# Editing a minibinder against Streptomyces ferrous iron transport protein A

This site on ferrous iron transport protein A from Streptomyces posed a problem of mixed chemistry. Its strands and loops set charges, hydroxyls and exposed backbone beside prolines and aromatic rings, so a binder had to cover nonpolar surface while satisfying polar groups. All changes in binding described here came from computed assessments of predicted structures, and nothing was measured.

Target sequence, possibly one domain of the protein: MEPVRKKDIHMTIRYYLSFSMDPLMPREGEGDFNFFALGDGEINSTGGTVVRLDPGQQGSLDVCTSDTRYVRRLEVAELTPGTQLCVVNKGNVGLIEIRALPDPKAPSSYLTFDATIWRQAIRSQ

Starting minibinder, 89 residues: MTYDELRKAVVEWARNNGIDPDSVHQKIWYIRDDNGGDDLPLSKLKALIAEHLREKHGVELTDEDLDAIWRSGGSAAAAAAARFRFAAR

Co-folded model of the target and the binder:
């Protein structure tokens, strides 16, 4: 199973990344991986789950599909550059690698991350 | 003028003029992905930025306006004459 990959994704508040749509770029609204303006910033997955991996833990399809520490949301304040997240939604699995947090001095509030997406990775068998 | 310099200046200009900087940032950051990749000429890039601002935000900018925005780093006063235009009634 070959994943879809994209580096240096910028995702501002009120935008989301769809794991199933091409091109792989954020769109206004909510979906598989969201950035909400709640508090100092919140990430979540509409109808899905998020796991923050431990420091030094390398994400993979196997790691992301076997981890049971799923939460509904994470605050941006809990993230640092290098943080890896697993996002699972509607059978799609996303590994998110945080590259930069929003700069409070910038005119736009956006996350910078890389994404690796395994589409239809979870099946009923 | 570089792609990154123009993008930063236009986003800053948008914020300084009450235009949603997140919408502008998201459009410009992906404009090459949507329009021929790294080979996109700067003249086409400026035209696409102007089109987005006109269609999404009701602001008409010329190529000269975008150059002024870039030179100023997004100063609110840059391209002041090209602010929102009222439609015919």
């Amino acid at each position: 199973m070959e994943p879809v990959r994209k580096k240096d994704i910028h995702m501002t508040i009120r935008y989301y990344l769809s794991f199933s749509m091409d091109p792989l770029m954020p769109r206004e609204g909510e979906g598989d991986f969201n950035f909400f303006a709640l508090g100092d910033g919140e990430i979540n997955s509409t109808g899905g789950t998020v796991v923050r991996l431990d420091p030094g833990q390398q994400g993979s399809l196997d790691v992301c599909t076997s981890d049971t520490r799923y939460v509904r949301r994470l605050e941006v304040a809990e993230l640092t550059p290098g943080t890896q997240l697993c996002v699972v939604n509607k059978g799609n699995v996303g590994l998110i690698e945080i590259r930069a947090l929003p700069d409070p001095k910038a005119p736009s509030s956006y996350l910078t991350f890389d994404a690796t997406i395994w589409r239809q990775a979870i099946r009923s068998q | 003028m570089t792609y990154d310099e123009l993008r930063k200046a236009v986003v800053e200009w948008a914020r300084n003029n009450g235009i949603d900087p997140d919408s502008v940032h998201q459009k410009i950051w992906y404009i090459r992905d949507d329009n021929g990749g790294d080979d996109l000429p700067l003249s086409k890039l400026k035209a696409l930025i102007a089109e987005h601002l006109r269609e999404k935000h009701g602001v008409e900018l010329t190529d000269e306006d975008l150059d002024a925005i870039w030179r100023s780093g997004g100063s609110a006063a840059a391209a002041a004459a090209a602010r929102f235009r009222f439609a015919a009634r």

Initially, the binder's helix 1 met the target loop at P107, while helix 2 lay across target H10, T12 and their neighbours.

Step 1. R15N in helix 1 and H25M in helix 2 lowered predicted affinity. Binder R15 had rested against target P107, and H25 had hydrogen-bonded to target H10 while touching T12, S108 and Y110. The variant could not be placed reliably, but methionine's inability to supply that bond may have mattered.

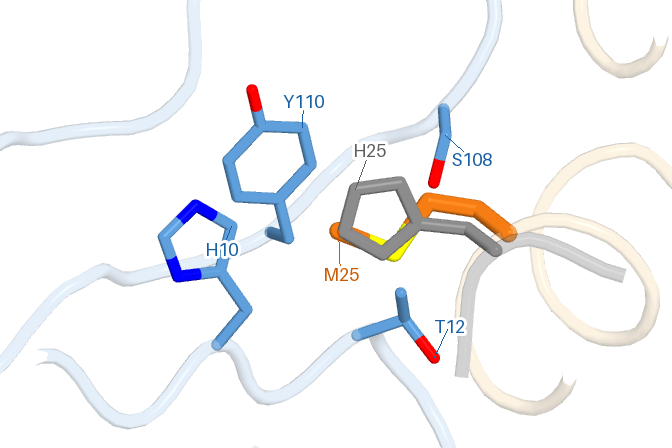
H25M near target H10, T12, S108 and Y110, with the old side chain gray, the new one orange and target residues blue. Here and below, any dashes link polar atoms that lie close in one sampled model; the discussion ignores those that don't recur across predictions.

Step 2. Q26D in helix 2 and K56Q in helix 3 came out far behind in the prediction. Binder Q26 had hydrogen-bonded to the backbone of target H10, whereas K56 only grazed target E28. No dependable complex emerged, perhaps because aspartate is shorter than glutamine and cannot donate a hydrogen bond.

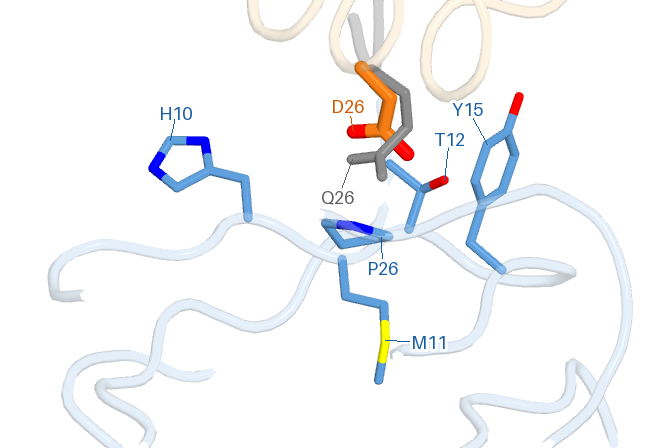
Q26D laid onto the earlier pose, near target H10, T12 and Y15.

Step 3. With D22E and Q26E, both in helix 2, the design was expected to be a much weaker binder. Binder D22 had formed a salt bridge with target R14 and hydrogen bonds with S108 and the S109 backbone. The new arrangement was uncertain, but a longer acid may have fitted that network poorly, and Q26E removed an amide donor.

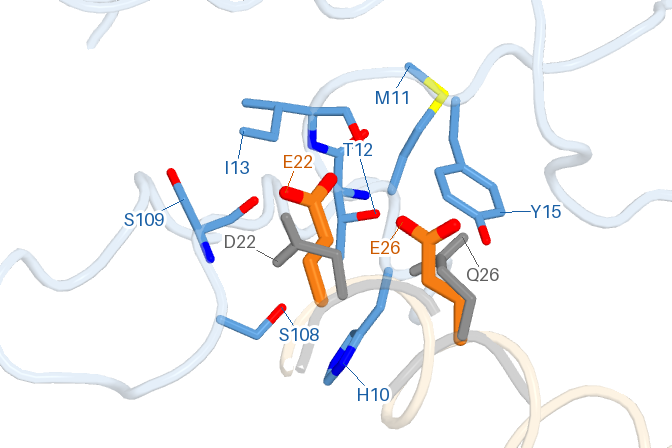
D22E and Q26E laid onto the earlier pose, near target H10, T12, S108 and S109.

Step 4. H25R and Q26R were predicted to be very harmful. Both original residues had contacted target H10 and T12, and the variant found no clear binding position. Two long, positive side chains were probably hard to accommodate against this strand.

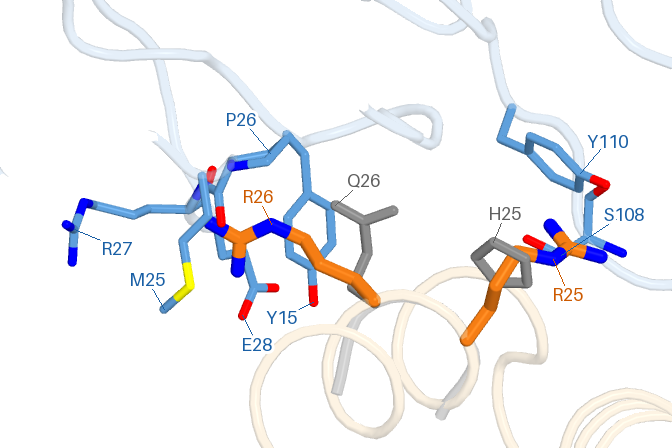
H25R and Q26R laid onto the earlier pose, near target Y15, E28, S108 and Y110.

Step 5. Predicted affinity was far lower with P21K and Q26W. Binder P21, early in helix 2, had leaned on target P107. The new contacts were unresolved, although tryptophan may have been too bulky for the space glutamine occupied beside target T12 and Y15.

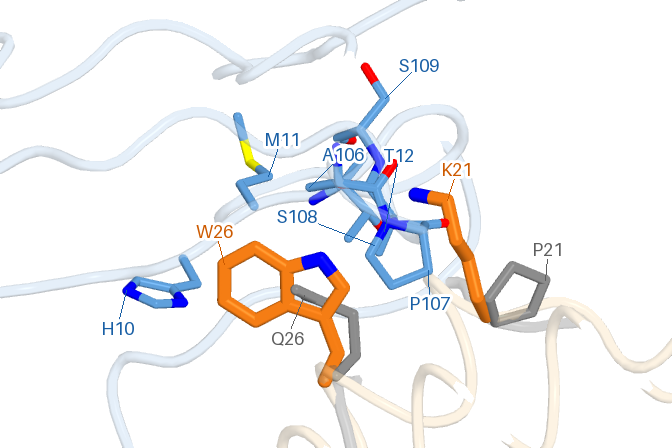
P21K and Q26W laid onto the earlier pose, near target H10, T12 and P107.

Step 6. R15M and Q26H were predicted to be harmless but brought no gain, and were not kept. Binder M15 still touched target P107. Binder H26 gave up the bond to the target H10 backbone and lay against Y15 and P26, suggesting that a compact polar ring could compensate through other contacts.

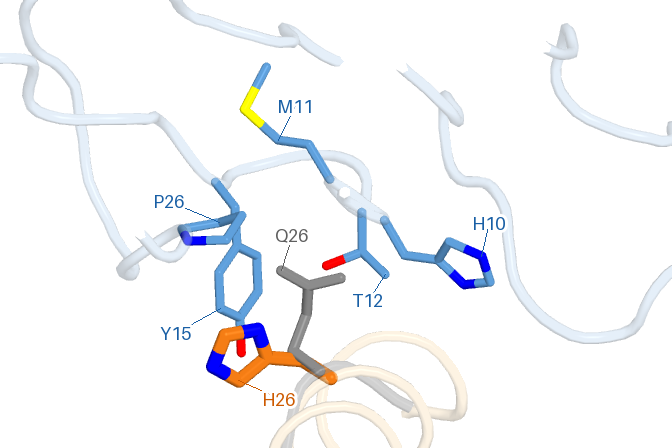
Q26H near target H10, T12, Y15 and P26.

Step 7. V11A and E12R, both in helix 1, left the design far behind in the prediction. Binder V11 had sat against target P107, which E12 only brushed. The complex was too uncertain to interpret, though alanine would offer the proline less nonpolar surface.

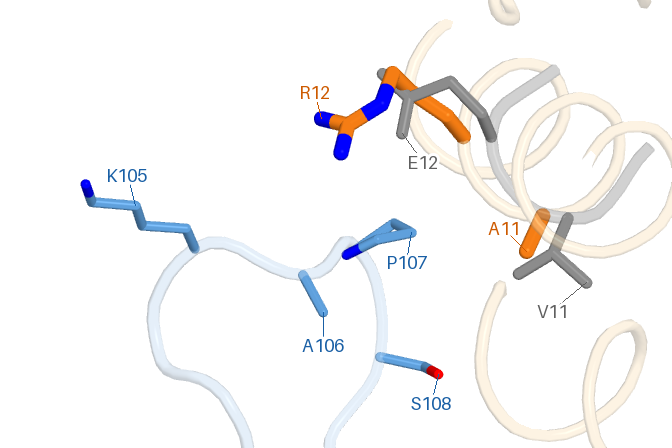
V11A and E12R near target K105, A106, P107 and S108.

Step 8. H25Q and Y30Q in helix 2 were expected to give a weaker binder. Binder Q25 hydrogen-bonded to target S108 but lost H10 and T12. Binder Q30 retained target M25 while losing tyrosine's contacts with K6, P26 and the H10 backbone. Either set of losses could have contributed.

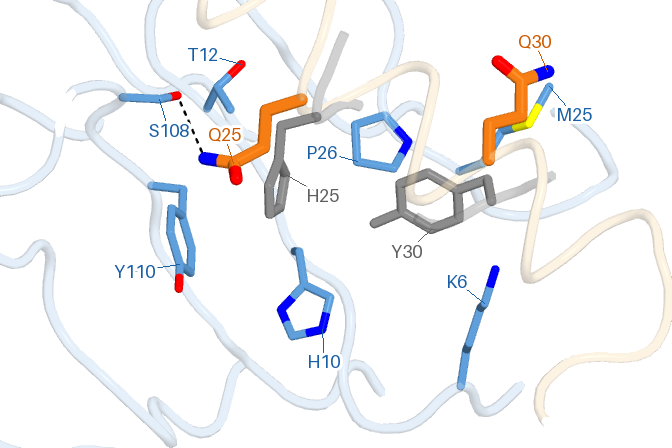
H25Q and Y30Q near target K6, H10, M25, P26 and S108.

Step 9. With E12Q in helix 1 and W29F in helix 2, predicted affinity was higher, and both edits entered the best design so far. Binder Q12 settled against target P107. Binder F29 lost tryptophan's bond to the target D8 backbone but touched Y110 as well as H10. Meanwhile, binder H25 moved its hydrogen bonding from target H10 to S108. The smaller ring may have suited the two target aromatics, although neither edit was tested alone.

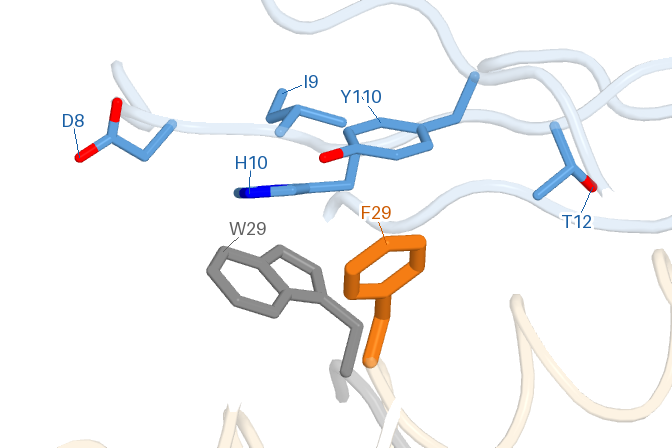
W29F near target D8, H10, T12 and Y110.

Step 10. V11H and R15Y were predicted to be strongly harmful. Both replaced binder residues that had touched target P107, and no trustworthy placement resulted. Two aromatic rings may have crowded that loop.

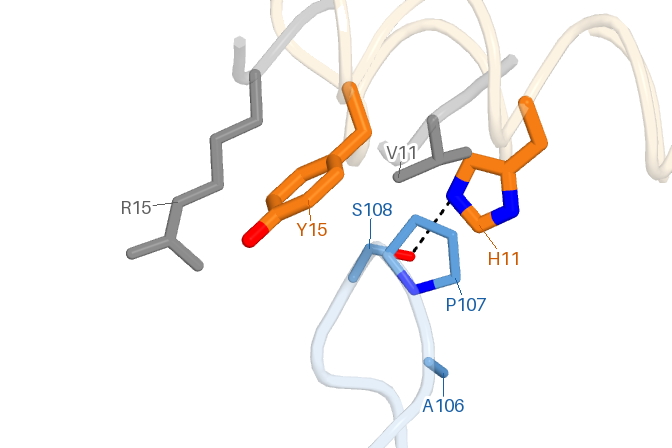
V11H and R15Y near target A106, P107 and S108.

Step 11. V11Q and Q12L made predicted affinity much lower. Binder V11 and Q12 had both met target P107, and the variant's contacts could not be established. Along with steps 7 and 10, this suggested that valine's compact, branched shape suited the proline, though a second edit accompanied every replacement.

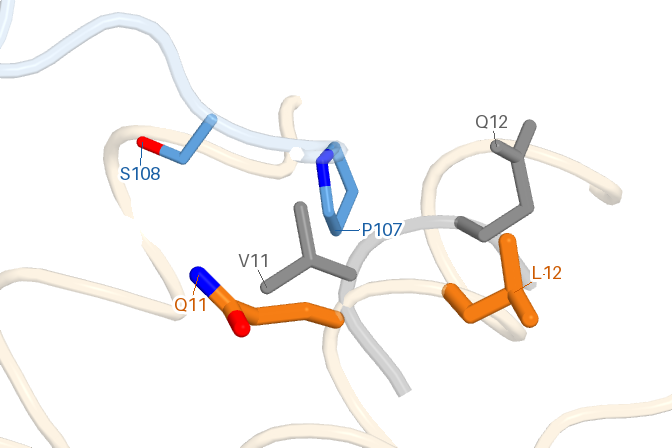
V11Q and Q12L near target P107 and S108.

Step 12. A much weaker binder was expected from D22W and F29M. The edits removed the acid paired with target R14 and the ring lying against target H10 and Y110. Either loss might explain why no convincing complex was predicted.

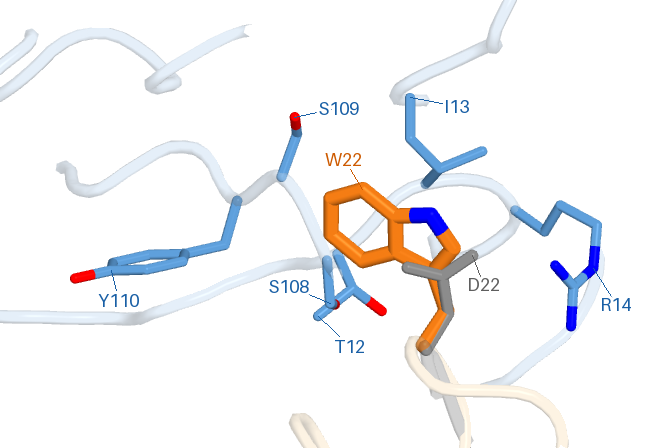
D22W laid onto the earlier pose, near target T12, R14 and S108.

Step 13. H25Q, with L48H in helix 3, came out ahead in the prediction, and both joined the best design so far. Binder Q25 kept histidine's bonds to the side chain and backbone of target S108 and added one to T12. Binder position 48 had no lasting target contact before or after, so this amide bridge between strand and loop was the likelier cause. Unlike in step 8, glutamine here had binder Q12, F29 and Y30 alongside it.

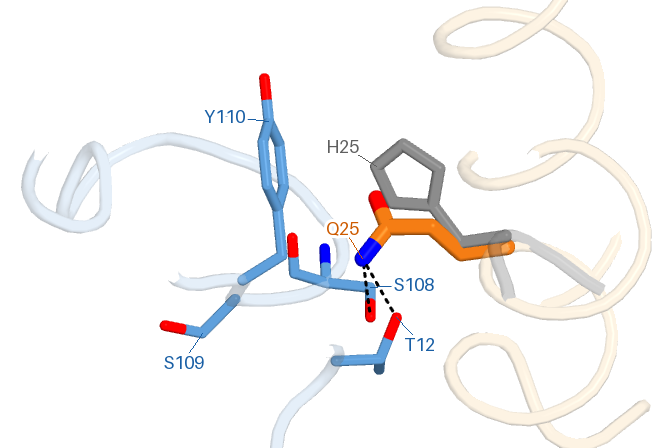
H25Q near target T12, S108, S109 and Y110.

Step 14. P21N and S23E in helix 2 left predicted affinity about level and were not carried forward. Binder N21 gained a hydrogen bond to the target P107 backbone, while E23 only skimmed target Y15. Binder R15 and Q25 lost their bonds to the backbone of that same P107 loop, possibly cancelling the gain.

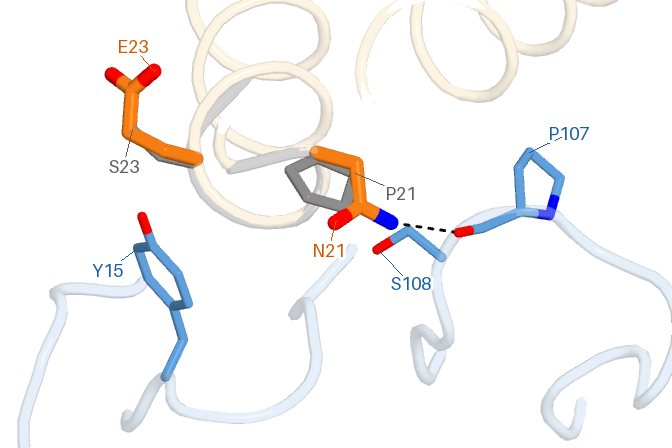
P21N and S23E near target Y15, P107 and S108.

Step 15. D22W and Q26E fell far behind in the prediction. Binder D22 had paired with target R14, and Q26 had hydrogen-bonded to target T12 and the backbone of H10 and T12. The variant's position was doubtful, plausibly because both polar anchors were disturbed.

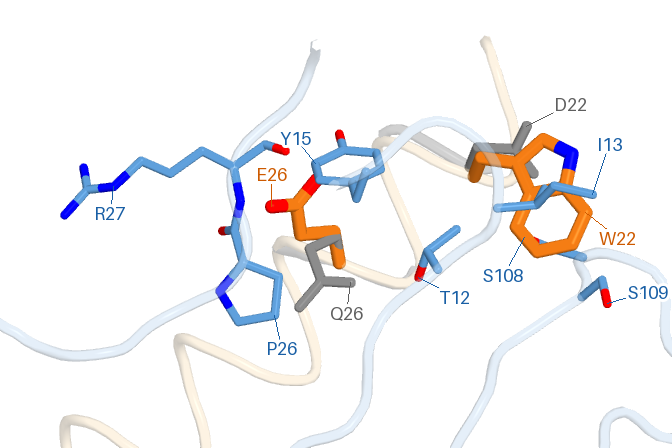
D22W and Q26E laid onto the earlier pose, near target T12, Y15 and S108.

Step 16. For Q25I and F29Q, predicted affinity was far lower. No reliable geometry was obtained. Isoleucine could not reproduce the bonds to target T12 and S108, and glutamine probably covered target H10 and Y110 less well than phenylalanine had.

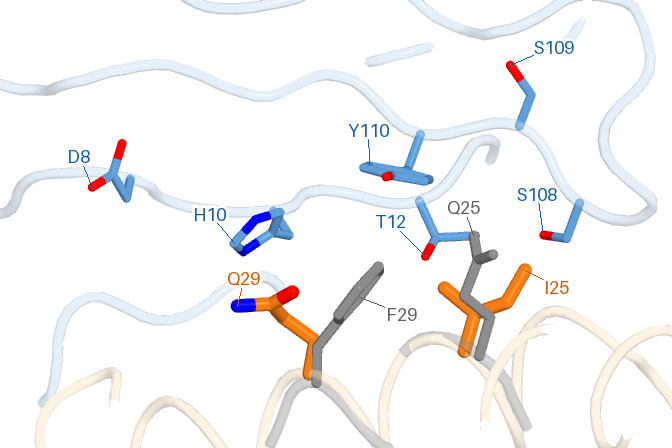
Q25I and F29Q laid onto the earlier pose, near target H10, T12, S108 and Y110.

Step 17. S23H and Y30N were predicted to be roughly neutral, leaving the best design so far unchanged. Binder position 23 remained at the fringe of target R14 and Y15. Binder N30 lost target P26 but kept M25, which binder D34 now also touched, so the tyrosine ring appeared dispensable here.

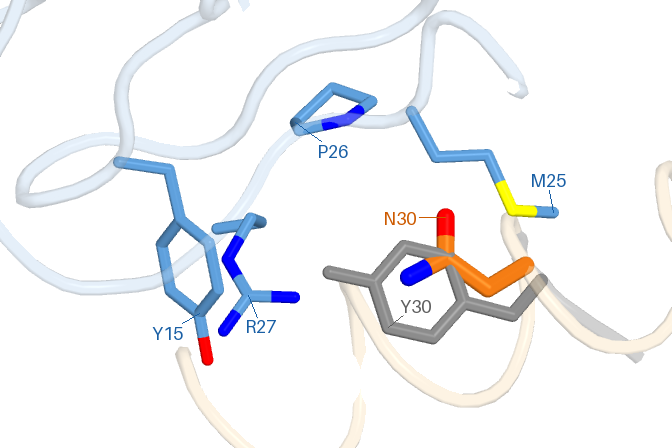
Y30N near target Y15, M25, P26 and R27.

Step 18. D20N, in the loop before helix 2, and Q26D were expected to yield a far weaker binder. Binder D20 had made a salt bridge with target R14 while lying near the like-charged E28. The new interface was undetermined, but any relief of repulsion was probably outweighed by losing that bridge, the binder's Q26 hydrogen bonds, or both.

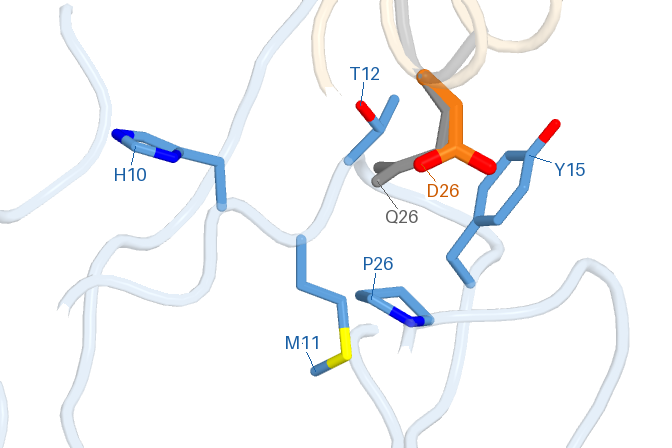
Q26D laid onto the earlier pose, near target H10, T12 and Y15.

Step 19. Q25Y and F29T were predicted to be severely harmful. Binder Y25 touched target H10, T12, S108 and Y110 and hydrogen-bonded to H10, but lacked glutamine's bonds to T12 and S108. Binder T29 made no consistent target contact. A ring at position 25 apparently could not make up for losing both the amide bridge and the ring at 29.

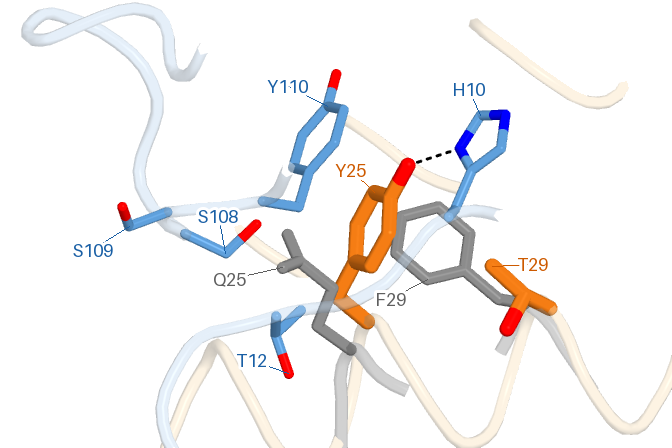
Q25Y and F29T near target H10, T12, S108 and Y110.

The best design overall carried E12Q, H25Q, W29F and L48H. Its predicted affinity was far higher than the starting design's, and its interface was modelled with confidence.

Final sequence: MTYDELRKAVVQWARNNGIDPDSVQQKIFYIRDDNGGDDLPLSKLKAHIAEHLREKHGVELTDEDLDAIWRSGGSAAAAAAARFRFAAR

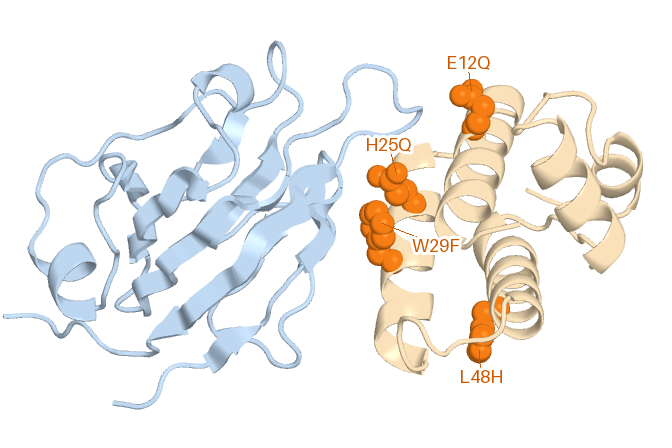
The whole final complex, with the target pale blue, the binder pale orange and side chains that differ from the start as orange spheres.

The predictions favored a binder whose helix 2 carried a polar core with an aromatic ring beside it. Glutamine at 25 linked target T12 and S108, glutamine at 26 bonded to the target strand's backbone, and phenylalanine at 29 covered target H10 and Y110. Aspartates at binder positions 20 and 22 paired with target R14, while binder V11, Q12 and R15 surrounded target P107. Binder positions 21, 23 and 30 allowed some variation, and methionine at 15 with histidine at 26 was tolerated.

The predictions disfavored charged or very bulky residues at binder position 26, hydrophobic residues, tyrosine or arginine at 25, loss of the ring at 29, and replacement of V11 or D22. Because all edits came in pairs, these preferences for single positions remained inferences.